The target is a phage tail assembly protein from Pseudomonadota, and the stretch used here may be only one domain of it. Proteins of this kind help build the tail of a bacteriophage.

Target sequence: MGSSVHPLVKAIKAHGEEVNEVTLRRPTPKEVKQIGRMPYLLDDDNKPTPNMGVISDYLVLCLGIPESSVDQLELLDLNKLTWAVIGFFLNAESTASTS

The binder is a minibinder of 83 residues, a small bundle of helices.

Starting design: SLYTLFLMMNFDIQQLLDRGVITEEQFDKIQERLVEVFEKLKEAGDDLSKEIKNDAFSDFKDFMKELGISEDDADEVFSRFFQ

Predicted complex (target, then binder):
């Protein structure tokens, strides 16, 4: 239960096909270590700021699409997917605190 | 960048929803308007000026106030944009 389907506002081309939805999965610990950076930074108010330098890398891995397909995402689609990726880290911390 | 700013503003309005400051209906309206604003800013590209940005966000801020959002909460959304 580590993935979700996201319908796209605008279709993208991935792997030679036009797709209208993508499936977002959690990154594995190995993938997180390979990227080597968090998809966000915290400001002085503990608000996460997207780390755009690595968001594309996480989307490539977590969606299973090439970077050129990630570049095709509309703003609303990019927004939902970016915060979902960041949420994998923030929600995990919240869950751990209850245990 | 414009993408970072867009993402941060969406985060801020989500926080307003999570705190109960706005309803889900208000959130949807605000987000829809924000997308429209940023699509126009994207179209300006390298010609994006301070005047174009100020006009776009002034209209957006007024829209939030019309929805009944306090000036302090609206300013929180815009604080990092105008620094």
């Amino acid at each position: 239960m580590g993935s979700s389907v996201h319908p796209l506002v605008k279709a993208i081309k991935a792997h030679g096909e036009e797709v209208n939805e993508v499936t977002l999965r959690r990154p594995t610990p190995k993938e997180v270590k390979q990227i080597g950076r968090m998809p966000y930074l915290l400001d002085d108010d503990n608000k996460p700021t997207p780390n755009m330098g690595v968001i594309s890398d996480y989307l490539v891995l977590c969606l299973g699409i090439p970077e050129s397909s990630v570049d095709q995402l509309e703003l609303l689609d990019l927004n939902k997917l970016t915060w979902a990726v960041i949420g994998f880290f923030l929600n995990a911390e919240s869950t751990a605190s209850t245990s | 960048s414009l993408y970072t700013l867009f993402l941060m503003m969406n985060f801020d309005i989500q926080q307003l929803l999570d705190r109960g400051v706005i309803t889900e209906e208000q959130f949807d309206k605000i987000q829809e308007r924000l997308v429209e604003v940023f699509e126009k800013l994207k179209e300006a590209g390298d010609d994006l000026s301070k005047e174009i940005k100020n006009d776009a966000f002034s209209d957006f801020k007024d829209f939030m106030k019309e929805l009944g959002i306090s000036e302090d909460d609206a300013d929180e959304v815009f604080s990092r944009f105008f620094q």

The site on the target has two characters. One part is greasy: Leu75, Leu76, Leu78, Thr82 and Trp83 sit on helices, with Pro50 on a strand and Met52 in a loop nearby. The other part is polar or charged: Lys47 and Asp43 on strands, Asp45 and Glu74 in loops, and Asn79 on a helix.

The binder's first helix does most of the work at the start. Its Tyr3 and Phe6 rest against Leu75, Leu7 reaches Pro50, Met52, Asn79, Thr82 and Trp83, Met8 covers Pro48, Thr49 and Pro50, and Phe11 lies on Lys47, Pro48 and Trp83. Asp12 forms a salt bridge with Lys47. The second helix adds Gln31 and Val35 against Leu76, and Glu39 and Lys42 against Leu75. On the fourth helix, Arg80 pairs with Asp43.

All structures and outcomes here are computed by a prediction model, and no experiment has tested them. Each mutant is compared with the template, meaning the best design so far by the model, and replaces it only if it is predicted to bind more tightly.

## Positions 42 and 80

What happens when lysine 42 changes to isoleucine and arginine 80 to glutamate? The mutant is predicted to bind more tightly, and both mutations carry forward into the template. Ile42, on the second helix, still rests on the target's Leu75, now with a nonpolar side chain. On the fourth helix, Arg80 had paired with Asp43 while sitting close to Lys47, a like charge; Glu80 forms a salt bridge with Lys47 instead. The opposite charges probably help, but the two mutations are not separated.

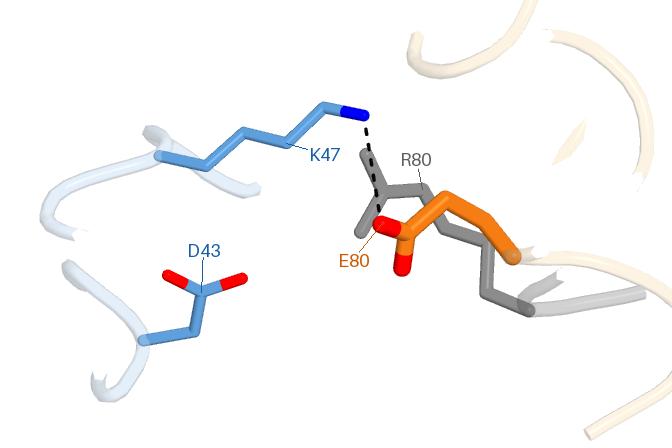
Arginine 80 to glutamate, with the old side chain in gray, the new one in orange and the target's Asp43 and Lys47 in blue. Throughout, dashed lines are the polar contacts of just the one model drawn; the text follows the consensus of the predictions, so the two can differ.

## Positions 10, 35, 38 and 80

Can the template take asparagine 10 to lysine, valine 35 to alanine, phenylalanine 38 to isoleucine and glutamate 80 to alanine together? By the model, this mutant is far less likely to bind, and the template stays. Asn10 hydrogen-bonds to the target's Asn79, Val35 rests on Leu76, Phe38 only grazes Leu75, and Glu80 holds Lys47. The model finds no dependable placement for the mutant, so its new contacts cannot be read. Losing the charge at 80 may contribute, though any of the four could matter.

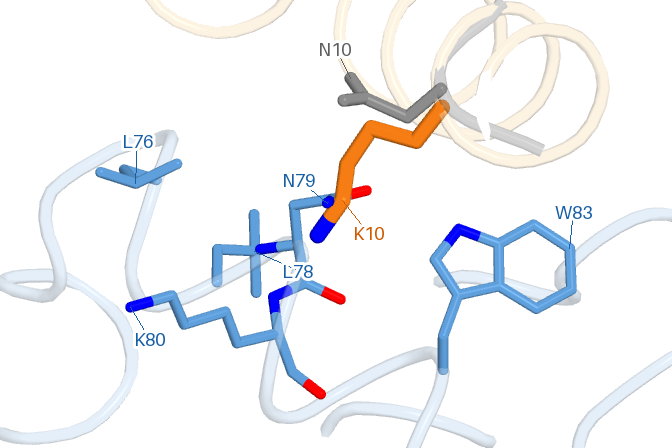
Asparagine 10 to lysine, laid onto the earlier design's pose, near the target's Asn79 and Trp83.

## Positions 5, 28 and 32

Does it matter if leucine 5 becomes glutamate, aspartate 28 glutamate and glutamate 32 isoleucine? Predicted affinity stays about the same, so the template is unchanged. Position 5 is on the first helix and the other two are on the second, and none has a steady contact with the target before or after. That probably explains the small effect, although opposing effects could also cancel.

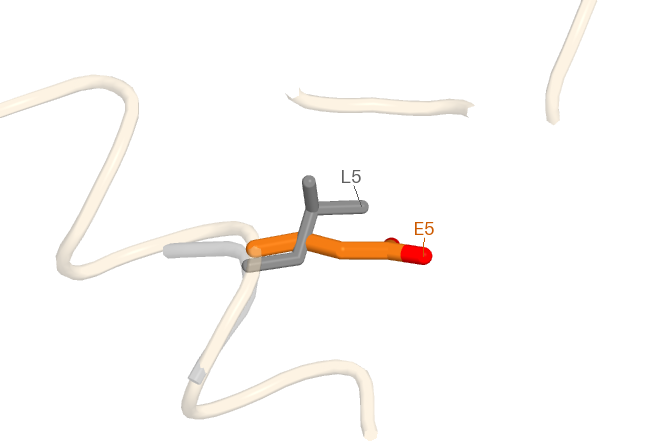
Leucine 5 to glutamate, with no target residue close enough to be drawn.

## Positions 6, 11 and 80

How does the template respond to phenylalanine 6 to tryptophan, phenylalanine 11 to tyrosine and glutamate 80 to isoleucine? The modelled interaction is about as strong as before, and none of the three is kept. Trp6 holds on to Leu75 and Asn79, adds Leu76, and its side chain hydrogen-bonds to the backbone of Leu75. Tyr11 keeps its predecessor's place against Lys47, Pro48 and Trp83. Ile80, however, loses the salt bridge and merely brushes Lys47. The gain at 6 may offset the loss at 80, since an uncharged side chain cannot pair with lysine.

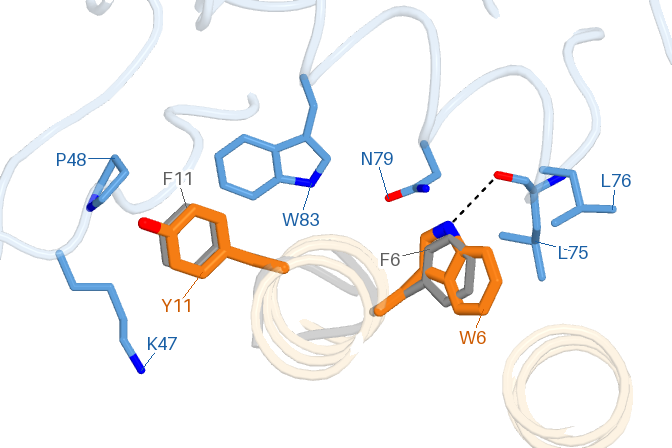
Phenylalanine 11 to tyrosine and phenylalanine 6 to tryptophan, beside the target's Lys47, Leu75, Asn79 and Trp83.

## Positions 7, 8 and 38

What if leucine 7 changes to glutamate, methionine 8 to phenylalanine and phenylalanine 38 to tyrosine? Predicted affinity decreases sharply, and the template stands. Leu7 lies among Pro50, Met52, Asn79, Thr82 and Trp83, and its backbone hydrogen-bonds to Trp83. Met8 covers Lys47, Pro48, Thr49 and Pro50, while Phe38 has only a marginal touch on Leu75. No trustworthy pose emerges for the mutant. A negative charge in the mostly greasy surroundings of position 7 is a likely problem, but the changes come as a set.

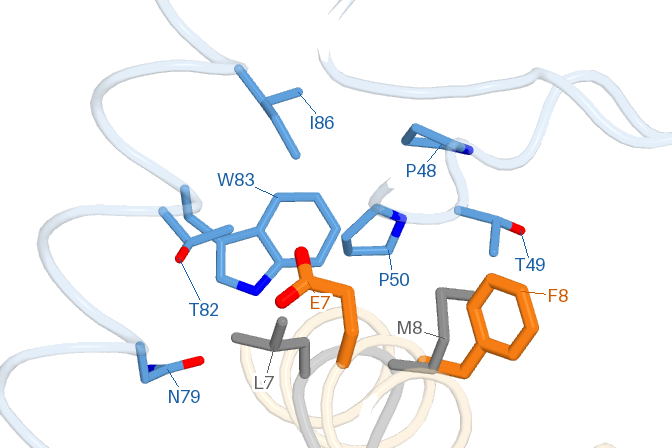
Leucine 7 to glutamate and methionine 8 to phenylalanine, laid onto the earlier design's pose, near the target's Pro50, Thr82 and Trp83.

## Positions 10 and 42

Would histidine in place of asparagine 10, along with phenylalanine in place of isoleucine 42, suit the site? The mutant is predicted to bind much more weakly, so neither mutation is adopted. Asn10 gives up its hydrogen bond and its fit against the target's Asn79, and Ile42 its place on Leu75; what replaces them is unclear, because the model does not commit to a pose. Both new side chains are larger, which may crowd the interface. Which one does the harm cannot be told.

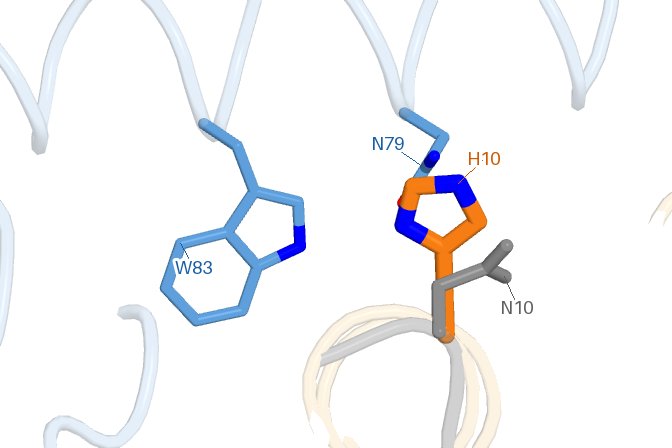
Asparagine 10 to histidine, laid onto the earlier design's pose, near the target's Asn79 and Trp83.

## Positions 7, 8, 31 and 80

Is the template improved by leucine 7 to phenylalanine, methionine 8 to valine, glutamine 31 to valine and glutamate 80 to glutamine? The modelled interaction gets much weaker, and the template is kept. This time position 7 stays nonpolar, yet the mutant still has no reliable placement. Leu7 and Met8 cover neighboring parts of the site, Gln31 rests on Leu76, and Glu80 pairs with Lys47. A changed size at 7 and 8 could spoil the fit, and glutamine at 80 has no charge to offer Lys47, but the four are not separated.

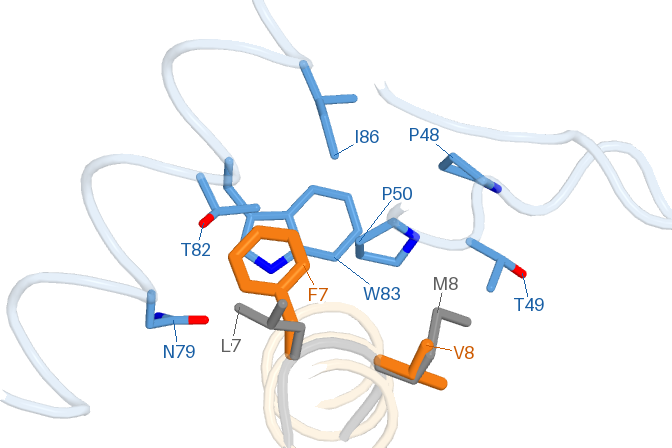
Leucine 7 to phenylalanine and methionine 8 to valine, laid onto the earlier design's pose, near the target's Pro48, Pro50 and Trp83.

## Positions 10 and 12

What follows from asparagine 10 to proline and aspartate 12 to glutamate? By the model, binding becomes far less likely, and the template remains as it was. Asn10 bonds to the target's Asn79 and Asp12 forms a salt bridge with Lys47, both from the first helix. Glutamate keeps the negative charge at 12, while proline is a well-known helix disrupter, so position 10 is the likelier culprit. Without a dependable pose, that remains an inference.

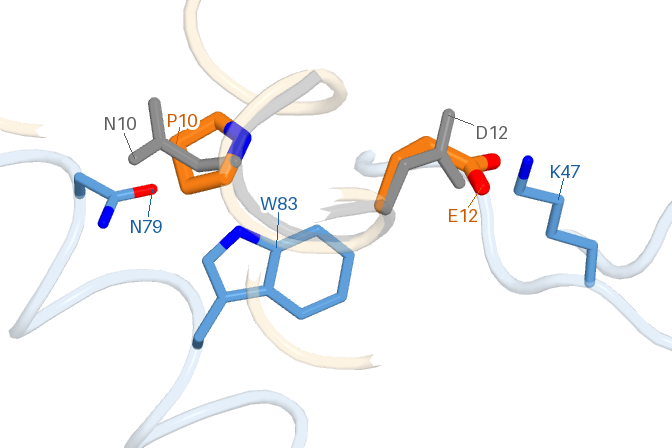
Asparagine 10 to proline and aspartate 12 to glutamate, laid onto the earlier design's pose, near the target's Lys47 and Asn79.

## Positions 11 and 12

Now suppose phenylalanine 11 becomes tyrosine and aspartate 12 becomes asparagine. Does the template gain or lose? Predicted affinity increases, and both mutations join the template. Tyr11 rests on the same Lys47, Pro48 and Trp83 as the phenylalanine did. Asn12 replaces the salt bridge to Lys47 with a hydrogen bond. Asparagine is polar enough to stay engaged with the lysine without a charge, but the listed contacts do not show why the mutant should do better.

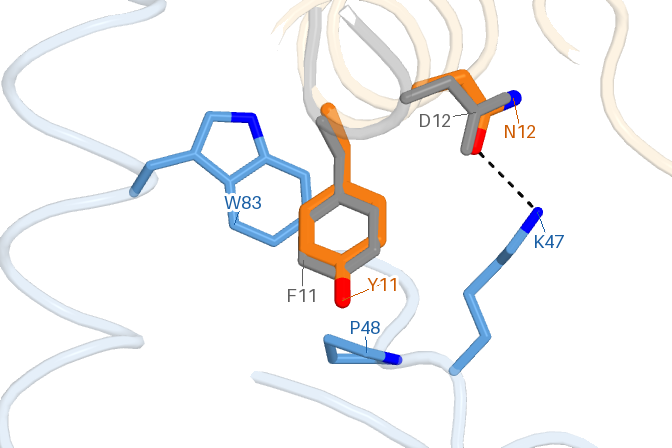
Phenylalanine 11 to tyrosine and aspartate 12 to asparagine, beside the target's Lys47, Pro48 and Trp83.

## Positions 7, 8 and 39

Could larger aromatic side chains serve here, with leucine 7 to tryptophan, methionine 8 to tyrosine and glutamate 39 to tyrosine? This mutant is predicted to bind far more weakly, and the template does not change. Leu7 and Met8 both touch the target's Pro50 and Trp83, whereas Glu39, on the second helix, sits near Glu74, a like charge. Removing that repulsion does not rescue the mutant, whose pose is left unresolved. The added bulk at 7 and 8 may be too much for the space.

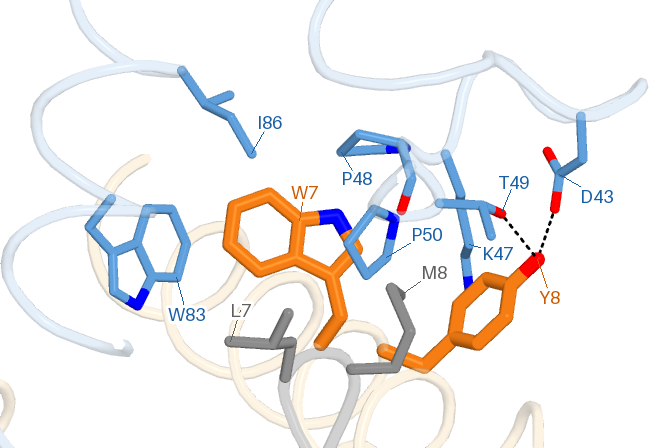
Leucine 7 to tryptophan and methionine 8 to tyrosine, near the target's Lys47, Pro50 and Trp83.

## Positions 7 and 39

With methionine 8 left alone, what do leucine 7 to asparagine and glutamate 39 to tyrosine do? Predicted affinity again drops heavily, so the template holds. Asparagine is close to leucine in size but polar, a poor match for the greasy side of Pro50, Met52 and Trp83. That is a reasonable suspicion rather than a finding, since tyrosine 39 is present too and the model offers no firm pose.

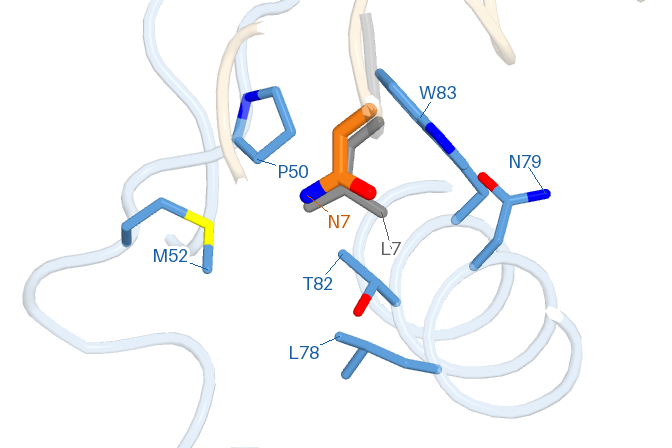
Leucine 7 to asparagine, laid onto the earlier design's pose, near the target's Pro50, Met52, Asn79 and Trp83.

## Positions 25, 57, 78 and 80

How do glutamate 25 to lysine, phenylalanine 57 to leucine, phenylalanine 78 to valine and glutamate 80 to arginine fare together? The mutant is more likely to bind, by the model, and all four enter the template. Positions 25, 57 and 78 have no steady contact with the target before or after. In the current template, Glu80 lies near Asp43 and Asp45, which carry the same charge; Arg80 forms salt bridges with both. Swapping repulsion for attraction is a plausible reason, though the other three may contribute through the binder itself.

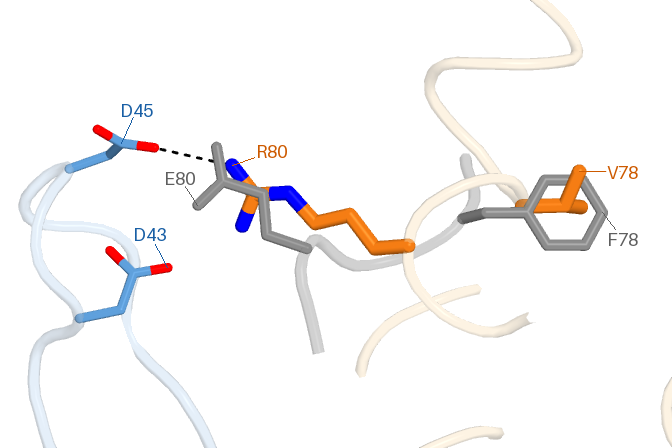
Glutamate 80 to arginine and phenylalanine 78 to valine, near the target's Asp43 and Asp45.

## Positions 3, 6, 7 and 35

What becomes of the template with tyrosine 3 to tryptophan, phenylalanine 6 to glutamate, leucine 7 to lysine and valine 35 to methionine? The modelled interaction weakens greatly, and the mutations are dropped. Tyr3 rests on Leu75 and Leu78, Phe6 on Leu75 and Asn79, and Leu7 on its usual nonpolar neighbors, while Val35 has only a slight touch on Leu75. Charges at 6 and 7 probably suit these greasy surroundings badly, but the model gives no settled pose and the blame cannot be divided.

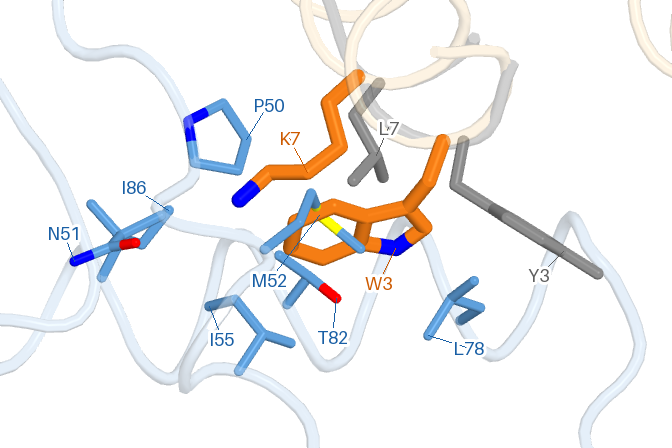
Leucine 7 to lysine and tyrosine 3 to tryptophan, laid onto the earlier design's pose, near the target's Pro50, Met52, Leu78 and Thr82.

## Positions 11, 31 and 80

Can tyrosine 11 become methionine, glutamine 31 methionine and arginine 80 glycine? The mutant is far less likely to bind, by the model, and the template survives intact. Tyr11 covers Lys47, Pro48 and Trp83, Gln31 rests on Leu76, and Arg80 pairs with Asp43 and Asp45. Methionine has no aromatic ring and glycine has no side chain to carry a charge, so losses at 11 and 80 are both plausible causes. The mutant's own contacts stay unknown for want of a convincing pose.

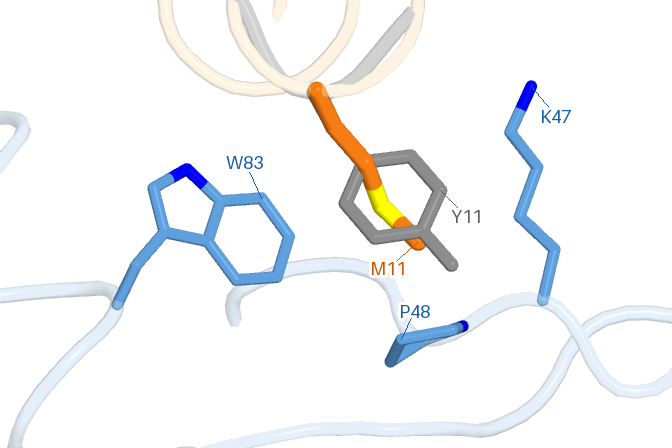
Tyrosine 11 to methionine, laid onto the earlier design's pose, near the target's Lys47, Pro48 and Trp83.

## Positions 34 and 39

What is the effect of leucine 34 to alanine and glutamate 39 to lysine? Predicted affinity falls by a large margin, and the template is retained. Yet this mutant can be read: Lys39 leaves behind the like charge near Glu74 and rests on Leu75, Phe38 also gains Leu75, and the binder's Glu76 pairs with Lys47. In exchange, Phe6 loses Asn79 and Ile42 loses Leu75. Position 34 does not touch the target in either design. These contacts do not account for so large a drop.

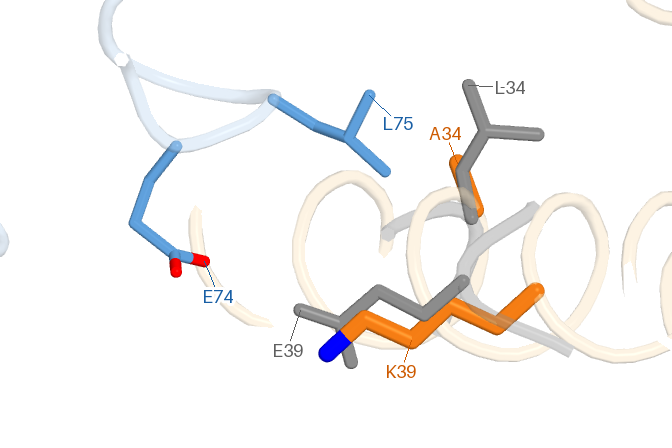
Glutamate 39 to lysine and leucine 34 to alanine, near the target's Glu74 and Leu75.

## Positions 35, 53 and 81

Where do valine 35 to alanine, lysine 53 to histidine and phenylalanine 81 to tyrosine leave the template? The mutant is predicted to bind more tightly, and its three mutations are carried forward. Ala35 now rests on Leu76, where Val35 had only a slight touch on Leu75. Glu39 gains contact with Leu75, while Gln31 lets go of Leu76. Positions 53 and 81 have no steady target contact. The smaller alanine may let the second helix sit better, but nothing isolates it.

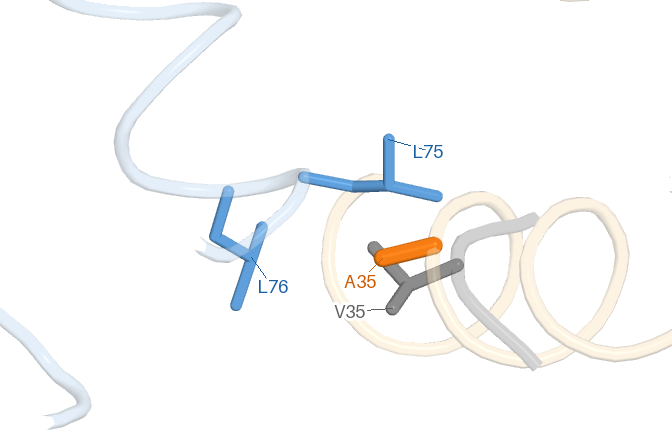
Valine 35 to alanine, near the target's Leu75 and Leu76.

## The overall best

This last mutant is the best design overall, and the model predicts far tighter binding for it than for the starting design.

Final design: SLYTLFLMMNYNIQQLLDRGVITEKQFDKIQERLAEVFEKLIEAGDDLSKEIHNDALSDFKDFMKELGISEDDADEVVSRYFQ

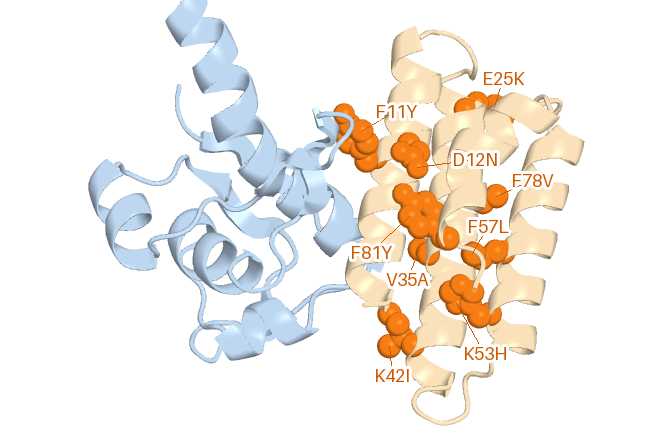
The whole final complex, with the target in pale blue, the binder in pale orange and the side chains that differ from the start as orange spheres.

## What this target wants from a binder

The predictions favor a first helix that presents a greasy face with a few polar points. Position 7 is the clearest case: leucine stays, and every mutant replacing it, whether with a charged, polar or aromatic residue, is predicted to bind far more weakly. Other mutations always come along, so the evidence is consistent rather than clean. Methionine 8 also stays, but it is only ever changed together with position 7.

Position 10 favors asparagine, facing the target's Asn79; lysine, histidine and proline all appear in mutants with much weaker predicted binding. Position 11 accepts phenylalanine or tyrosine against Lys47, Pro48 and Trp83, while methionine appears only in a losing set. At 12, asparagine can replace aspartate and still engage Lys47. Position 6 seems to want an aromatic side chain, since tryptophan is tolerated and glutamate sits in a failing group.

On the second helix, small or medium nonpolar side chains look suitable: alanine at 35 and isoleucine at 42, facing Leu76 and Leu75. Alanine 35 also occurs in a losing set, so it is no guarantee. Glutamate 39 is best left alone for now, despite its like charge near Glu74, because tyrosine and lysine there both come with large predicted losses.

Position 80 depends on its surroundings. Glutamate can pair with Lys47, and arginine with Asp43 and Asp45, and each appears in an improved mutant. Avoid charges at position 7, proline within the first helix, and extra bulk where the fit is already close.